# Interface edits in a minibinder against a Kiloniella GST N-terminal domain-containing protein

The target is a GST N-terminal domain-containing protein from Kiloniella.

Target sequence: MIFYAVPVSNFCAKVEIVLALKDLSAEVRLPPSGYGSAEYKSIVPAGTVPALIHNDLVLSESDSICEYLEEKHTQQKLLPSTIENRAKVRMLARLHDLKVEPLIRSLFKHMAPTQRDMEFIETVKESLSQRLELLIQLGNFNPYIAGEDITLADCGYAPSLLLAQKMFHESNVSFLLPDEFITWQNRLNKHGKVGPVLKKYGHAVDQWIDLKRTQ

Starting minibinder sequence: STAADVKAETKELLKFGQKLADEAGGKHKRYKRFLKSIKAKFEAAVASDDDEATKKAKFESVKIYAAILIYMYQAQKDGMPLDDMGDDDDDDN

A model of the two together, with the target as the first chain:
């Protein structure tokens, strides 16, 4: 099983968390000639990361990759047993990809000091904070986003909120997670399978910020 | 994976990074400068008296730096809103 990834990608880290939780290994490769290249598109037509190749199957989109891994590998279930609870987990996972992560991604160019717009960064902080409050209403946080067990609902937010915290810190903007998210984040950082993935991801983000700082 | 495996993977990645630098011609001096610095870190890790675990960690750190540098350079070429990495070199007049 081949996994095309870039170390700083939060969507790749989302898939790595699922792989770690399920005790799965994959051969990790960088996109040949870079993501979006003609050479890479001859392998993965979307030209994006993450991508998973297993036999003749080529998957793009982190949500689809995670659902494939969940359905294919029944150990360490990341979806609950009832239809209603699976729908709630999927709703929370989709909210990450469609509503939360794009706000965080909008900060990328602002890691270069010459392009840093402090008023915009403060606006993103406020919008992100409002969406985290919505997630507290929709989720459970007992202690995981969807309940007592870790699910697909947790896997995207973990690297994305770590990324956001590091970007706000670099920008000298005070960003405080709600208490529910602080408890949740501390539990994931100490988790025997998730913690190492987040530590490696955080190191990659630190290196990326170092490179951006000199642009 | 072993320190030797990570070393070999890192060496191949740095070779690819150098190919991109060669194709850039006289442009992208910041990319080339960072690549040179990352290669120096690689050579220092190769030459070190460190144990297997420490060497593996150093090679992994170099590999991550190289991957991120190449990613940022490729993203720039795909028209993402990053600074042109050759901005200092092209404006030296």
């Amino acid at each position: 099983m081949i996994f095309y990834a870039v170390p700083v990608s939060n969507f790749c880290a989302k898939v790595e968390i699922v792989l770690a939780l399920k005790d799965l290994s994959a051969e990790v490769r960088l996109p040949p000639s870079g993501y979006g290249s003609a050479e890479y598109k001859s392998i993965v037509p979307a030209g994006t990361v993450p991508a998973l190749i297993h036999n003749d199957l080529v998957l793009s989109e982190s949500d689809s990759i995670c659902e494939y891994l969940e359905e294919k590998h029944t150990q360490q279930k990341l979806l609950p047993s009832t239809i209603e609870n699976r729908a709630k987990v999927r709703m929370l996972a989709r909210l990450h990809d469609l509503k939360v992560e794009p706000l965080i991604r909008s900060l990328f160019k602002h890691m270069a000091p010459t392009q840093r717009d402090m008023e915009f960064i403060e606006t993103v902080k406020e919008s992100l904070s409002q969406r985290l409050e919505l997630l507290i209403q929709l989720g459970n946080f007992n202690p995981y986003i969807a309940g007592e067990d870790i699910t697909l609902a947790d896997c995207g937010y973990a690297p994305s909120l770590l990324l956001a915290q590091k970007m706000f810190h670099e920008s000298n903007v005070s960003f405080l997670l709600p208490d529910e998210f602080i408890t949740w984040q501390n539990r994931l950082n100490k988790h025997g399978k998730v913690g190492p993935v987040l530590k490696k991801y955080g190191h990659a983000v630190d290196q990326w910020i170092d490179l951006k700082r000199t642009q | 994976s072993t320190a030797a495996d990570v070393k070999a993977e890192t060496k191949e990645l740095l070779k690819f990074g150098q190919k991109l630098a060669d194709e850039a011609g006289g442009k992208h001096k910041r990319y080339k400068r960072f690549l040179k610095s990352i290669k120096a870190k690689f050579e220092a890790a190769v030459a070190s008296d460190d144990d297997e675990a420490t060497k593996k960690a150093k090679f992994e750190s170099v590999k991550i730096y190289a991957a991120i540098l190449i990613y940022m350079y490729q993203a720039q070429k795909d028209g993402m809103p990053l600074d042109d990495m050759g901005d200092d070199d092209d404006d030296d007049n």

All structures and changes in binding described here come from prediction, not from measurement.

## Helix 3 and helix 1

The first mutant carries Gln74→Met in binder helix 3, and computed binding stays level with the baseline, the best design so far, which here is the starting sequence. Gln74 rests against target Gly34. Methionine offers similar length without the polar amide, but the mutant cannot be placed reliably on the target, so its contacts are unknown. Gln74 stays.

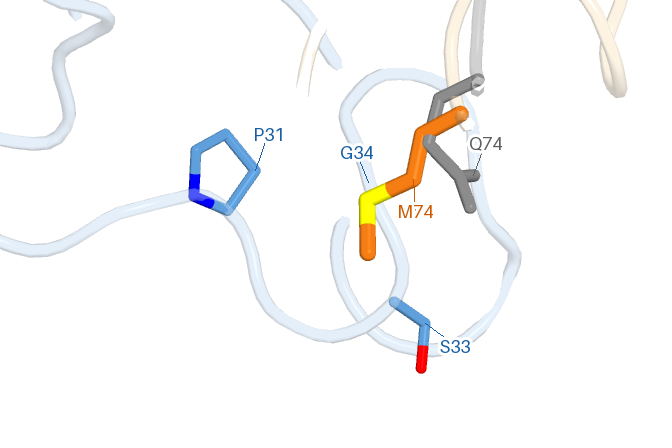
Gln74→Met near target Pro31, Ser33 and Gly34, with the old side chain in gray, the new one in orange and target residues in blue. Throughout, dashed lines are the polar contacts of just the one model drawn; the text goes by what most predictions agree on, which may be fewer bonds.

Tyr65→His/Tyr71→Phe, both in helix 3, also leaves computed binding about where it was. The pose shifts, yet His65 lies against target Gln207 and Phe71 against target Val6 and Tyr35, as the tyrosines do. The replacement rings appear to supply comparable packing. Neither edit is kept.

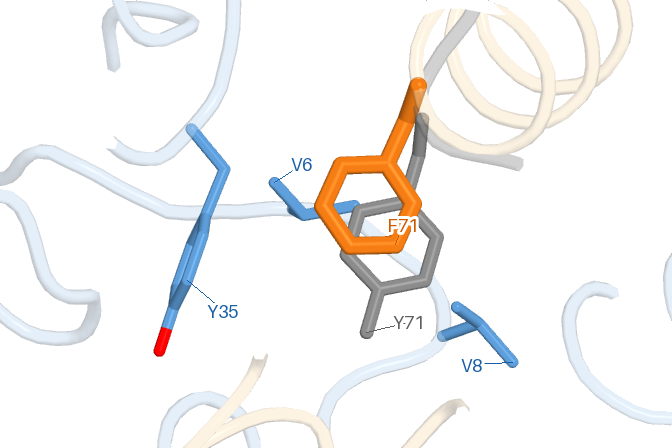
Tyr71→Phe beside target Val6, Val8 and Tyr35.

With Phe16→Asn/Ile68→Gln, computed binding goes down. In the baseline, Phe16 of helix 1 touches target Ser33, while Ile68 of helix 3 sits on a nonpolar patch formed by target Ala204, Trp208 and Leu211. An amide would plausibly suit that patch poorly, since it must give up water without an obvious replacement partner. However, the mutant's pose is uncertain and either edit could be responsible. Both are dropped.

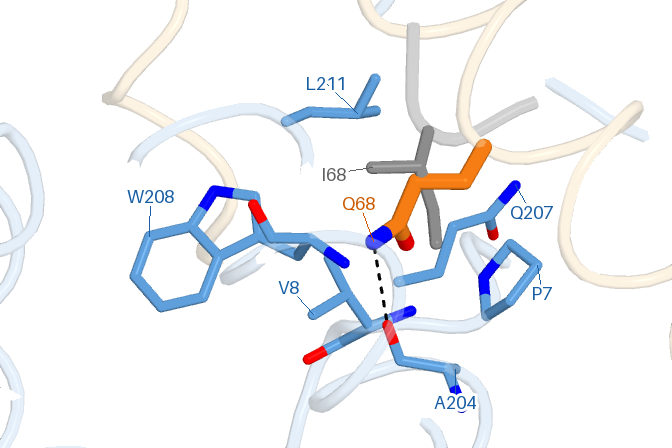
Ile68→Gln among target Pro7, Val8, Ala204, Gln207, Trp208 and Leu211.

Ile64→Ser, in helix 3, sends computed binding up by a large margin. Isoleucine packs against target Ala204 and Gln207, whereas serine forms a hydrogen bond with that glutamine. Nearby, binder Ile68 gains contact with target Pro7 and Val8, and binder Leu69 with target Leu211. The small hydroxyl side chain probably both partners the target's amide and lets the helix settle more closely. This mutant becomes the baseline.

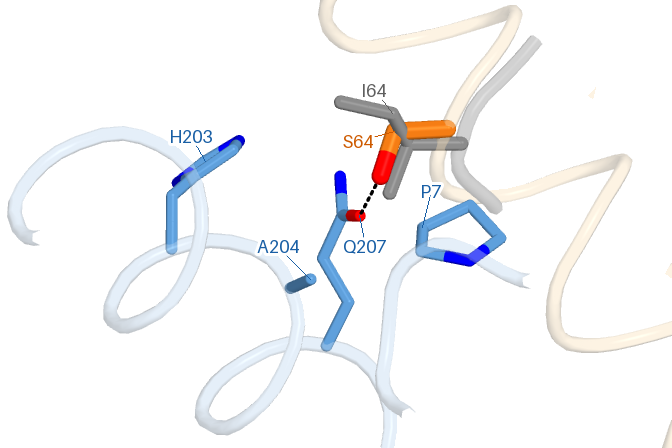
Ile64→Ser with target Pro7, His203, Ala204 and Gln207.

Computed binding is essentially unchanged by Tyr65→Leu. Leucine preserves the backbone hydrogen bond to target Gln207 and the packing against target Gln207 and Leu211, but cannot make tyrosine's hydrogen bond to target Asp210. Binder Arg30 gains a bond to the backbone of target Gln215, while binder Leu69 leaves target Leu211. The tyrosine hydroxyl seems dispensable, or its loss is offset. The baseline keeps Tyr65.

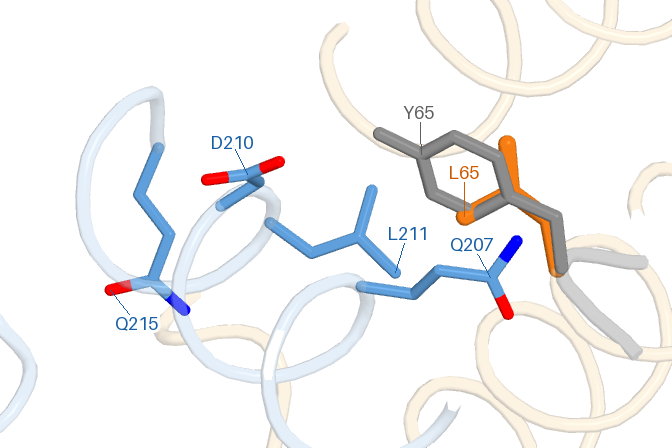
Tyr65→Leu beside target Gln207, Asp210, Leu211 and Gln215.

Tyr71→Phe on its own makes no appreciable difference to computed binding. Either ring lies against target Val6 and Tyr35, suggesting that this hydroxyl also adds little. The pose shifts, and the binder's C-terminal loop trades contacts: Asp83 reaches target Lys109 and Met85 reaches target Val8 and Phe108, while Leu82 leaves target Phe108 and Asp84 loses its backbone bond to target Lys212. The baseline is unchanged.

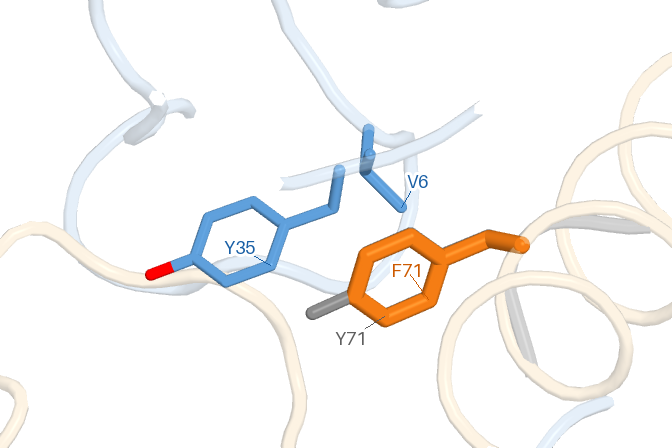
Tyr71→Phe with target Val6 and Tyr35.

## Helix 3 and the acidic C-terminal loop

For Ile68→Val/Asp84→Gly, computed binding holds steady. The shorter valine retains target Pro7 and Trp208 but no longer reaches target Val8, Ala204 or Leu211. In the binder's loop, Gly84 keeps the backbone hydrogen bond to target Lys212, which needs no side chain. Binder Asp83 gains a salt bridge to target Arg105, and binder Leu82 moves from target Phe108 to target Tyr35. These changes may offset the lost packing, and neither edit is adopted.

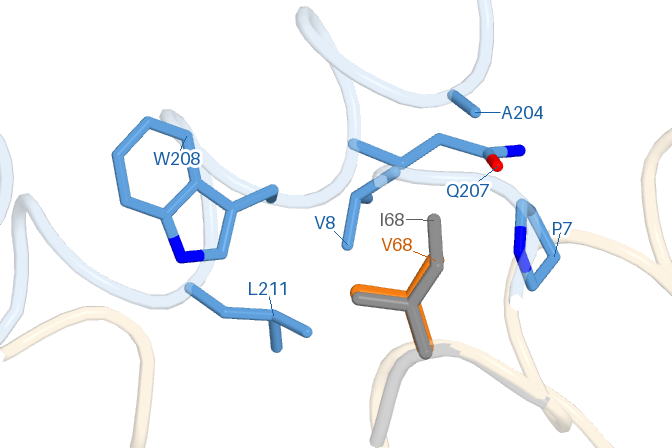
Ile68→Val among target Pro7, Val8, Ala204, Gln207, Trp208 and Leu211.

Tyr65→Trp/Tyr71→Leu brings computed binding down sharply. In the baseline, Tyr65 engages target Gln207, Asp210 and Leu211, and Tyr71 meets target Val6 and Tyr35. The mutant has no dependable pose for comparison. Tryptophan may be too bulky where histidine and leucine are tolerated, or position 71 may need a flat aromatic ring. The pair cannot separate these explanations and is discarded.

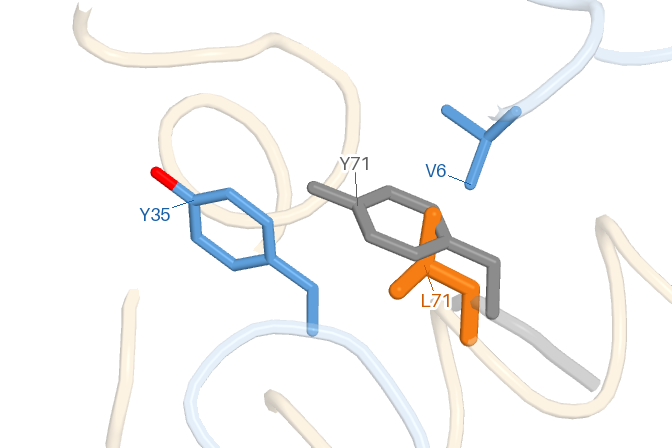
Tyr71→Leu next to target Val6 and Tyr35.

After the loop edit Asp87→Ile, computed binding goes up. Aspartate has no stable contact with the target, and isoleucine only grazes target Gln215, which explains little. Elsewhere in the binder, Arg33 bonds to the backbone of target Thr214, Phe34 meets target Gln215 and Asp83 forms a salt bridge with target Arg105, while Leu82 leaves target Phe108. Removing a charge from a run of aspartates may help the loop settle. Ile87 is carried forward.

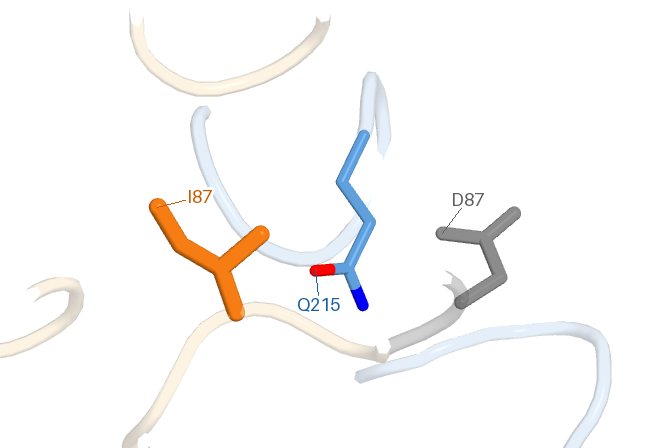
Asp87→Ile near target Gln215, with the old binder superimposed on the new pose.

## Helix 3 along the target's loops

Tyr71→Phe/Gln74→Thr raises computed binding. Phe71 keeps target Val6 and Tyr35 and adds target Val8. Thr74 stays against target Gly34 without glutamine's hydrogen bond to the backbone of target Ser33, and the salt bridge from binder Asp83 to target Arg105 is lost. A less polar ring and a shorter neighbour may fit these loops more snugly. Phe71 alone was neutral on an earlier baseline, which points to threonine or the combination, but Thr74 is not tested separately. Both edits enter the baseline.

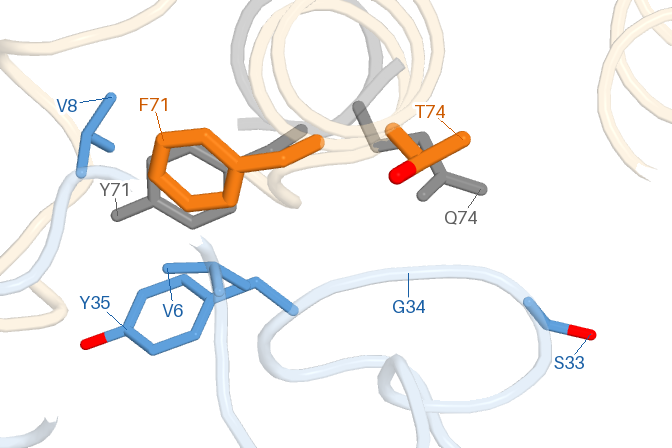
Tyr71→Phe/Gln74→Thr with target Val6, Val8, Ser33, Gly34 and Tyr35.

The Ala67→Phe mutant has lower computed binding. Alanine already touches target Pro7 and Leu30 from helix 3, and the much larger phenylalanine finds no additional partner. The likely reading is that this space suits a methyl group and a ring crowds it. Ala67 is retained.

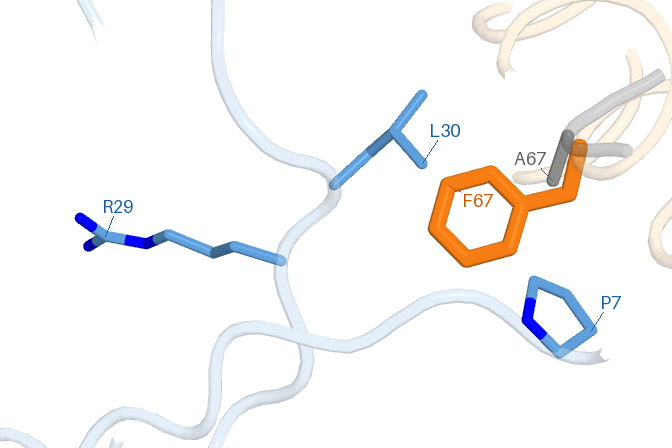
Ala67→Phe beside target Pro7, Arg29 and Leu30.

When Asp78→Asn is made near the end of helix 3, computed binding goes up. Aspartate's salt bridge with target Lys41 gives way to a hydrogen bond to the backbone of target Tyr35 and packing against target Gly36. Binder Asp83 regains its salt bridge to target Arg105, while binder Asp88 loses one to target Lys212. A neutral amide can donate as well as accept hydrogen bonds, so it may suit this stretch of backbone better than a carboxylate. Asn78 joins the baseline.

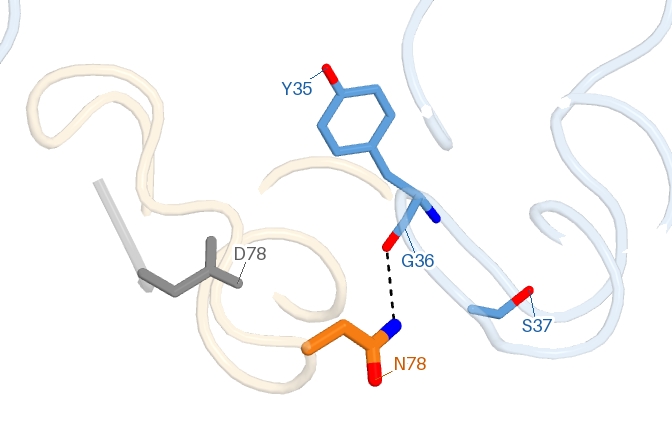
Asp78→Asn near target Tyr35, Gly36 and Ser37, with the old binder superimposed on the new pose.

## The C-terminal loop and nearby helices

Leu82→Asp, in the loop, has little net effect on computed binding. Leucine's packing against target Tyr35 is replaced by a salt bridge to target Arg105, but binder Asp83 loses its own bridge to that arginine. The interaction seems merely to pass from one aspartate to its neighbour. Leu82 remains.

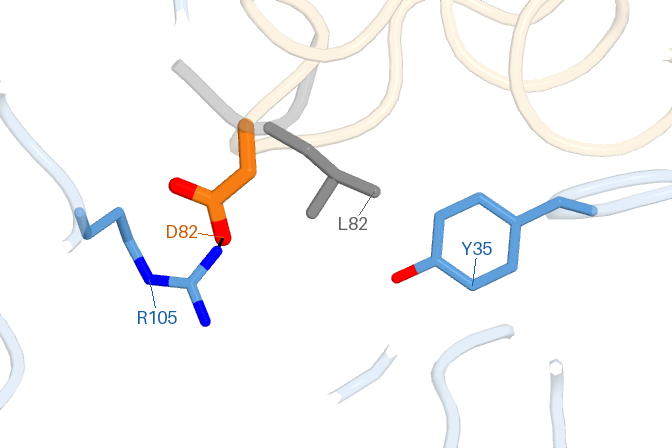
Leu82→Asp with target Tyr35 and Arg105.

With Ala75→Phe/Asp88→Tyr, computed binding falls. Position 75 in helix 3 still touches target Tyr35, and position 88 in the loop keeps its backbone hydrogen bond to target Gln215. However, binder Met80 and Leu82 both lose contact with target Tyr35. The new phenylalanine may displace them, although an effect of Tyr88 cannot be excluded. Neither edit is kept.

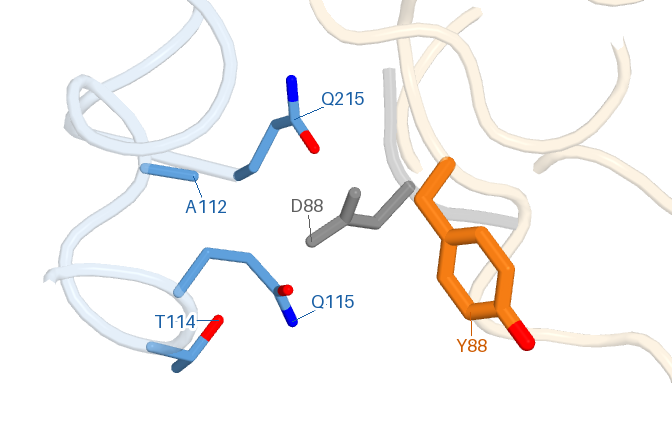
Asp88→Tyr near target Ala112, Thr114, Gln115 and Gln215.

Arg30→Asn/Asp89→Phe moves computed binding up. In helix 2, Arg30 lies against target Gln215, which asparagine only brushes, and loop position 89 has no persistent target contact in either form. The edited residues' own contacts therefore do not explain the gain.

The surrounding interface does rearrange. Binder Ile68 and Ile87 gain contact with target Leu211, and binder Asp84 with target Phe108. Binder Met72 leaves target Trp208 and Lys212, and binder Asp88 loses its backbone bond to target Gln215. The benefit may be indirect and cannot be assigned to either edit. Both are carried forward.

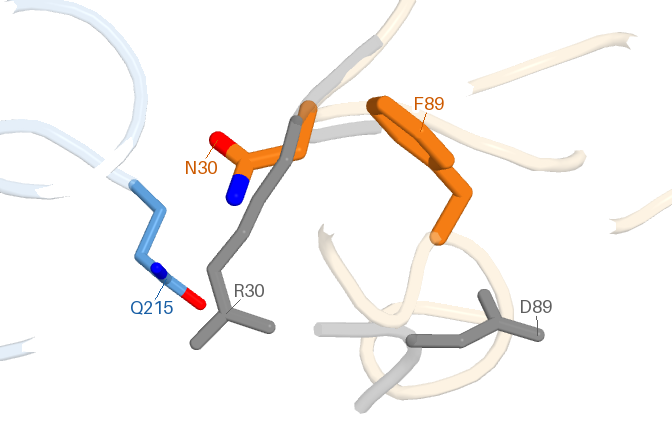
Arg30→Asn/Asp89→Phe with target Gln215.

The loop edit Gly86→Arg takes computed binding down. The backbone hydrogen bond to target Lys212 persists, but the arginine side chain finds no partner. Although binder Asp88 recovers its backbone bond to target Gln215, binder Ile68 and Met72 lose target Leu211, and binder Leu82 loses target Tyr35. Glycine may allow a loop conformation that supports this packing, and it stays.

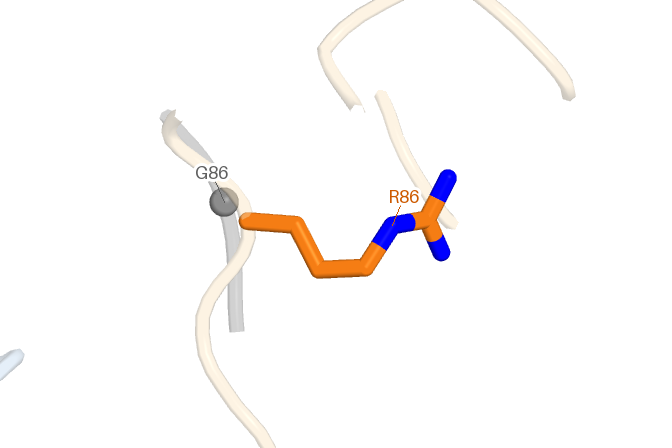
Gly86→Arg, with no target residue near enough to be drawn.

## The interface as a whole

The best design overall is the Arg30→Asn/Asp89→Phe mutant, which also inherits Ile64→Ser, Asp87→Ile, Tyr71→Phe/Gln74→Thr and Asp78→Asn. Its computed binding is far above that of the start, and its interface is predicted with confidence.

Final minibinder sequence: STAADVKAETKELLKFGQKLADEAGGKHKNYKRFLKSIKAKFEAAVASDDDEATKKAKFESVKSYAAILIFMYTAQKNGMPLDDMGIDFDDDN

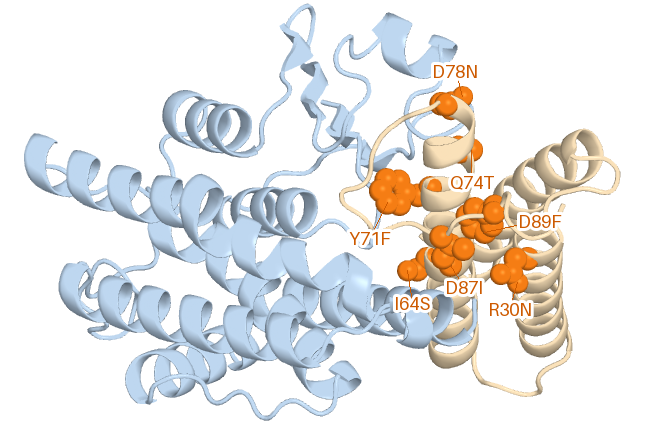
The whole final complex, with the target in pale blue, the binder in pale orange and side chains that differ from the start as orange spheres.

The predictions favor a binder whose helix 3 carries the interface, with polar groups facing target Gln207 and nonpolar ones facing the patch beside it. Binder Ser61, Ser64 and Tyr65 all form hydrogen bonds with that glutamine, and the small, polar serine at 64 gives the only large single-step gain in computed binding. Position 65 also tolerates leucine. Binder position 68 suits a branched hydrophobic residue against target Pro7, Val8, Ala204, Trp208 and Leu211.

Along the target's loops, the predictions favor alanine at binder position 67, an aromatic ring at 71 together with a compact threonine at 74, and a neutral amide at 78 that can bond to the backbone of target Tyr35. Binder Ala75, Met80 and Leu82 pack around the same tyrosine. The binder's C-terminal loop fares best with glycine at 86 and isoleucine in place of aspartate at 87, while its Met85 lies against target Val8, Phe108 and Trp208 and its Asp83 pairs with target Arg105. Binder Asn30 and Phe89 are supported only as a pair.

The predictions disfavor a bulky ring at binder position 67 and arginine at 86. They also disfavor Phe16→Asn/Ile68→Gln, Ala75→Phe/Asp88→Tyr and especially Tyr65→Trp/Tyr71→Leu, though the responsible edit in each pair remains unresolved.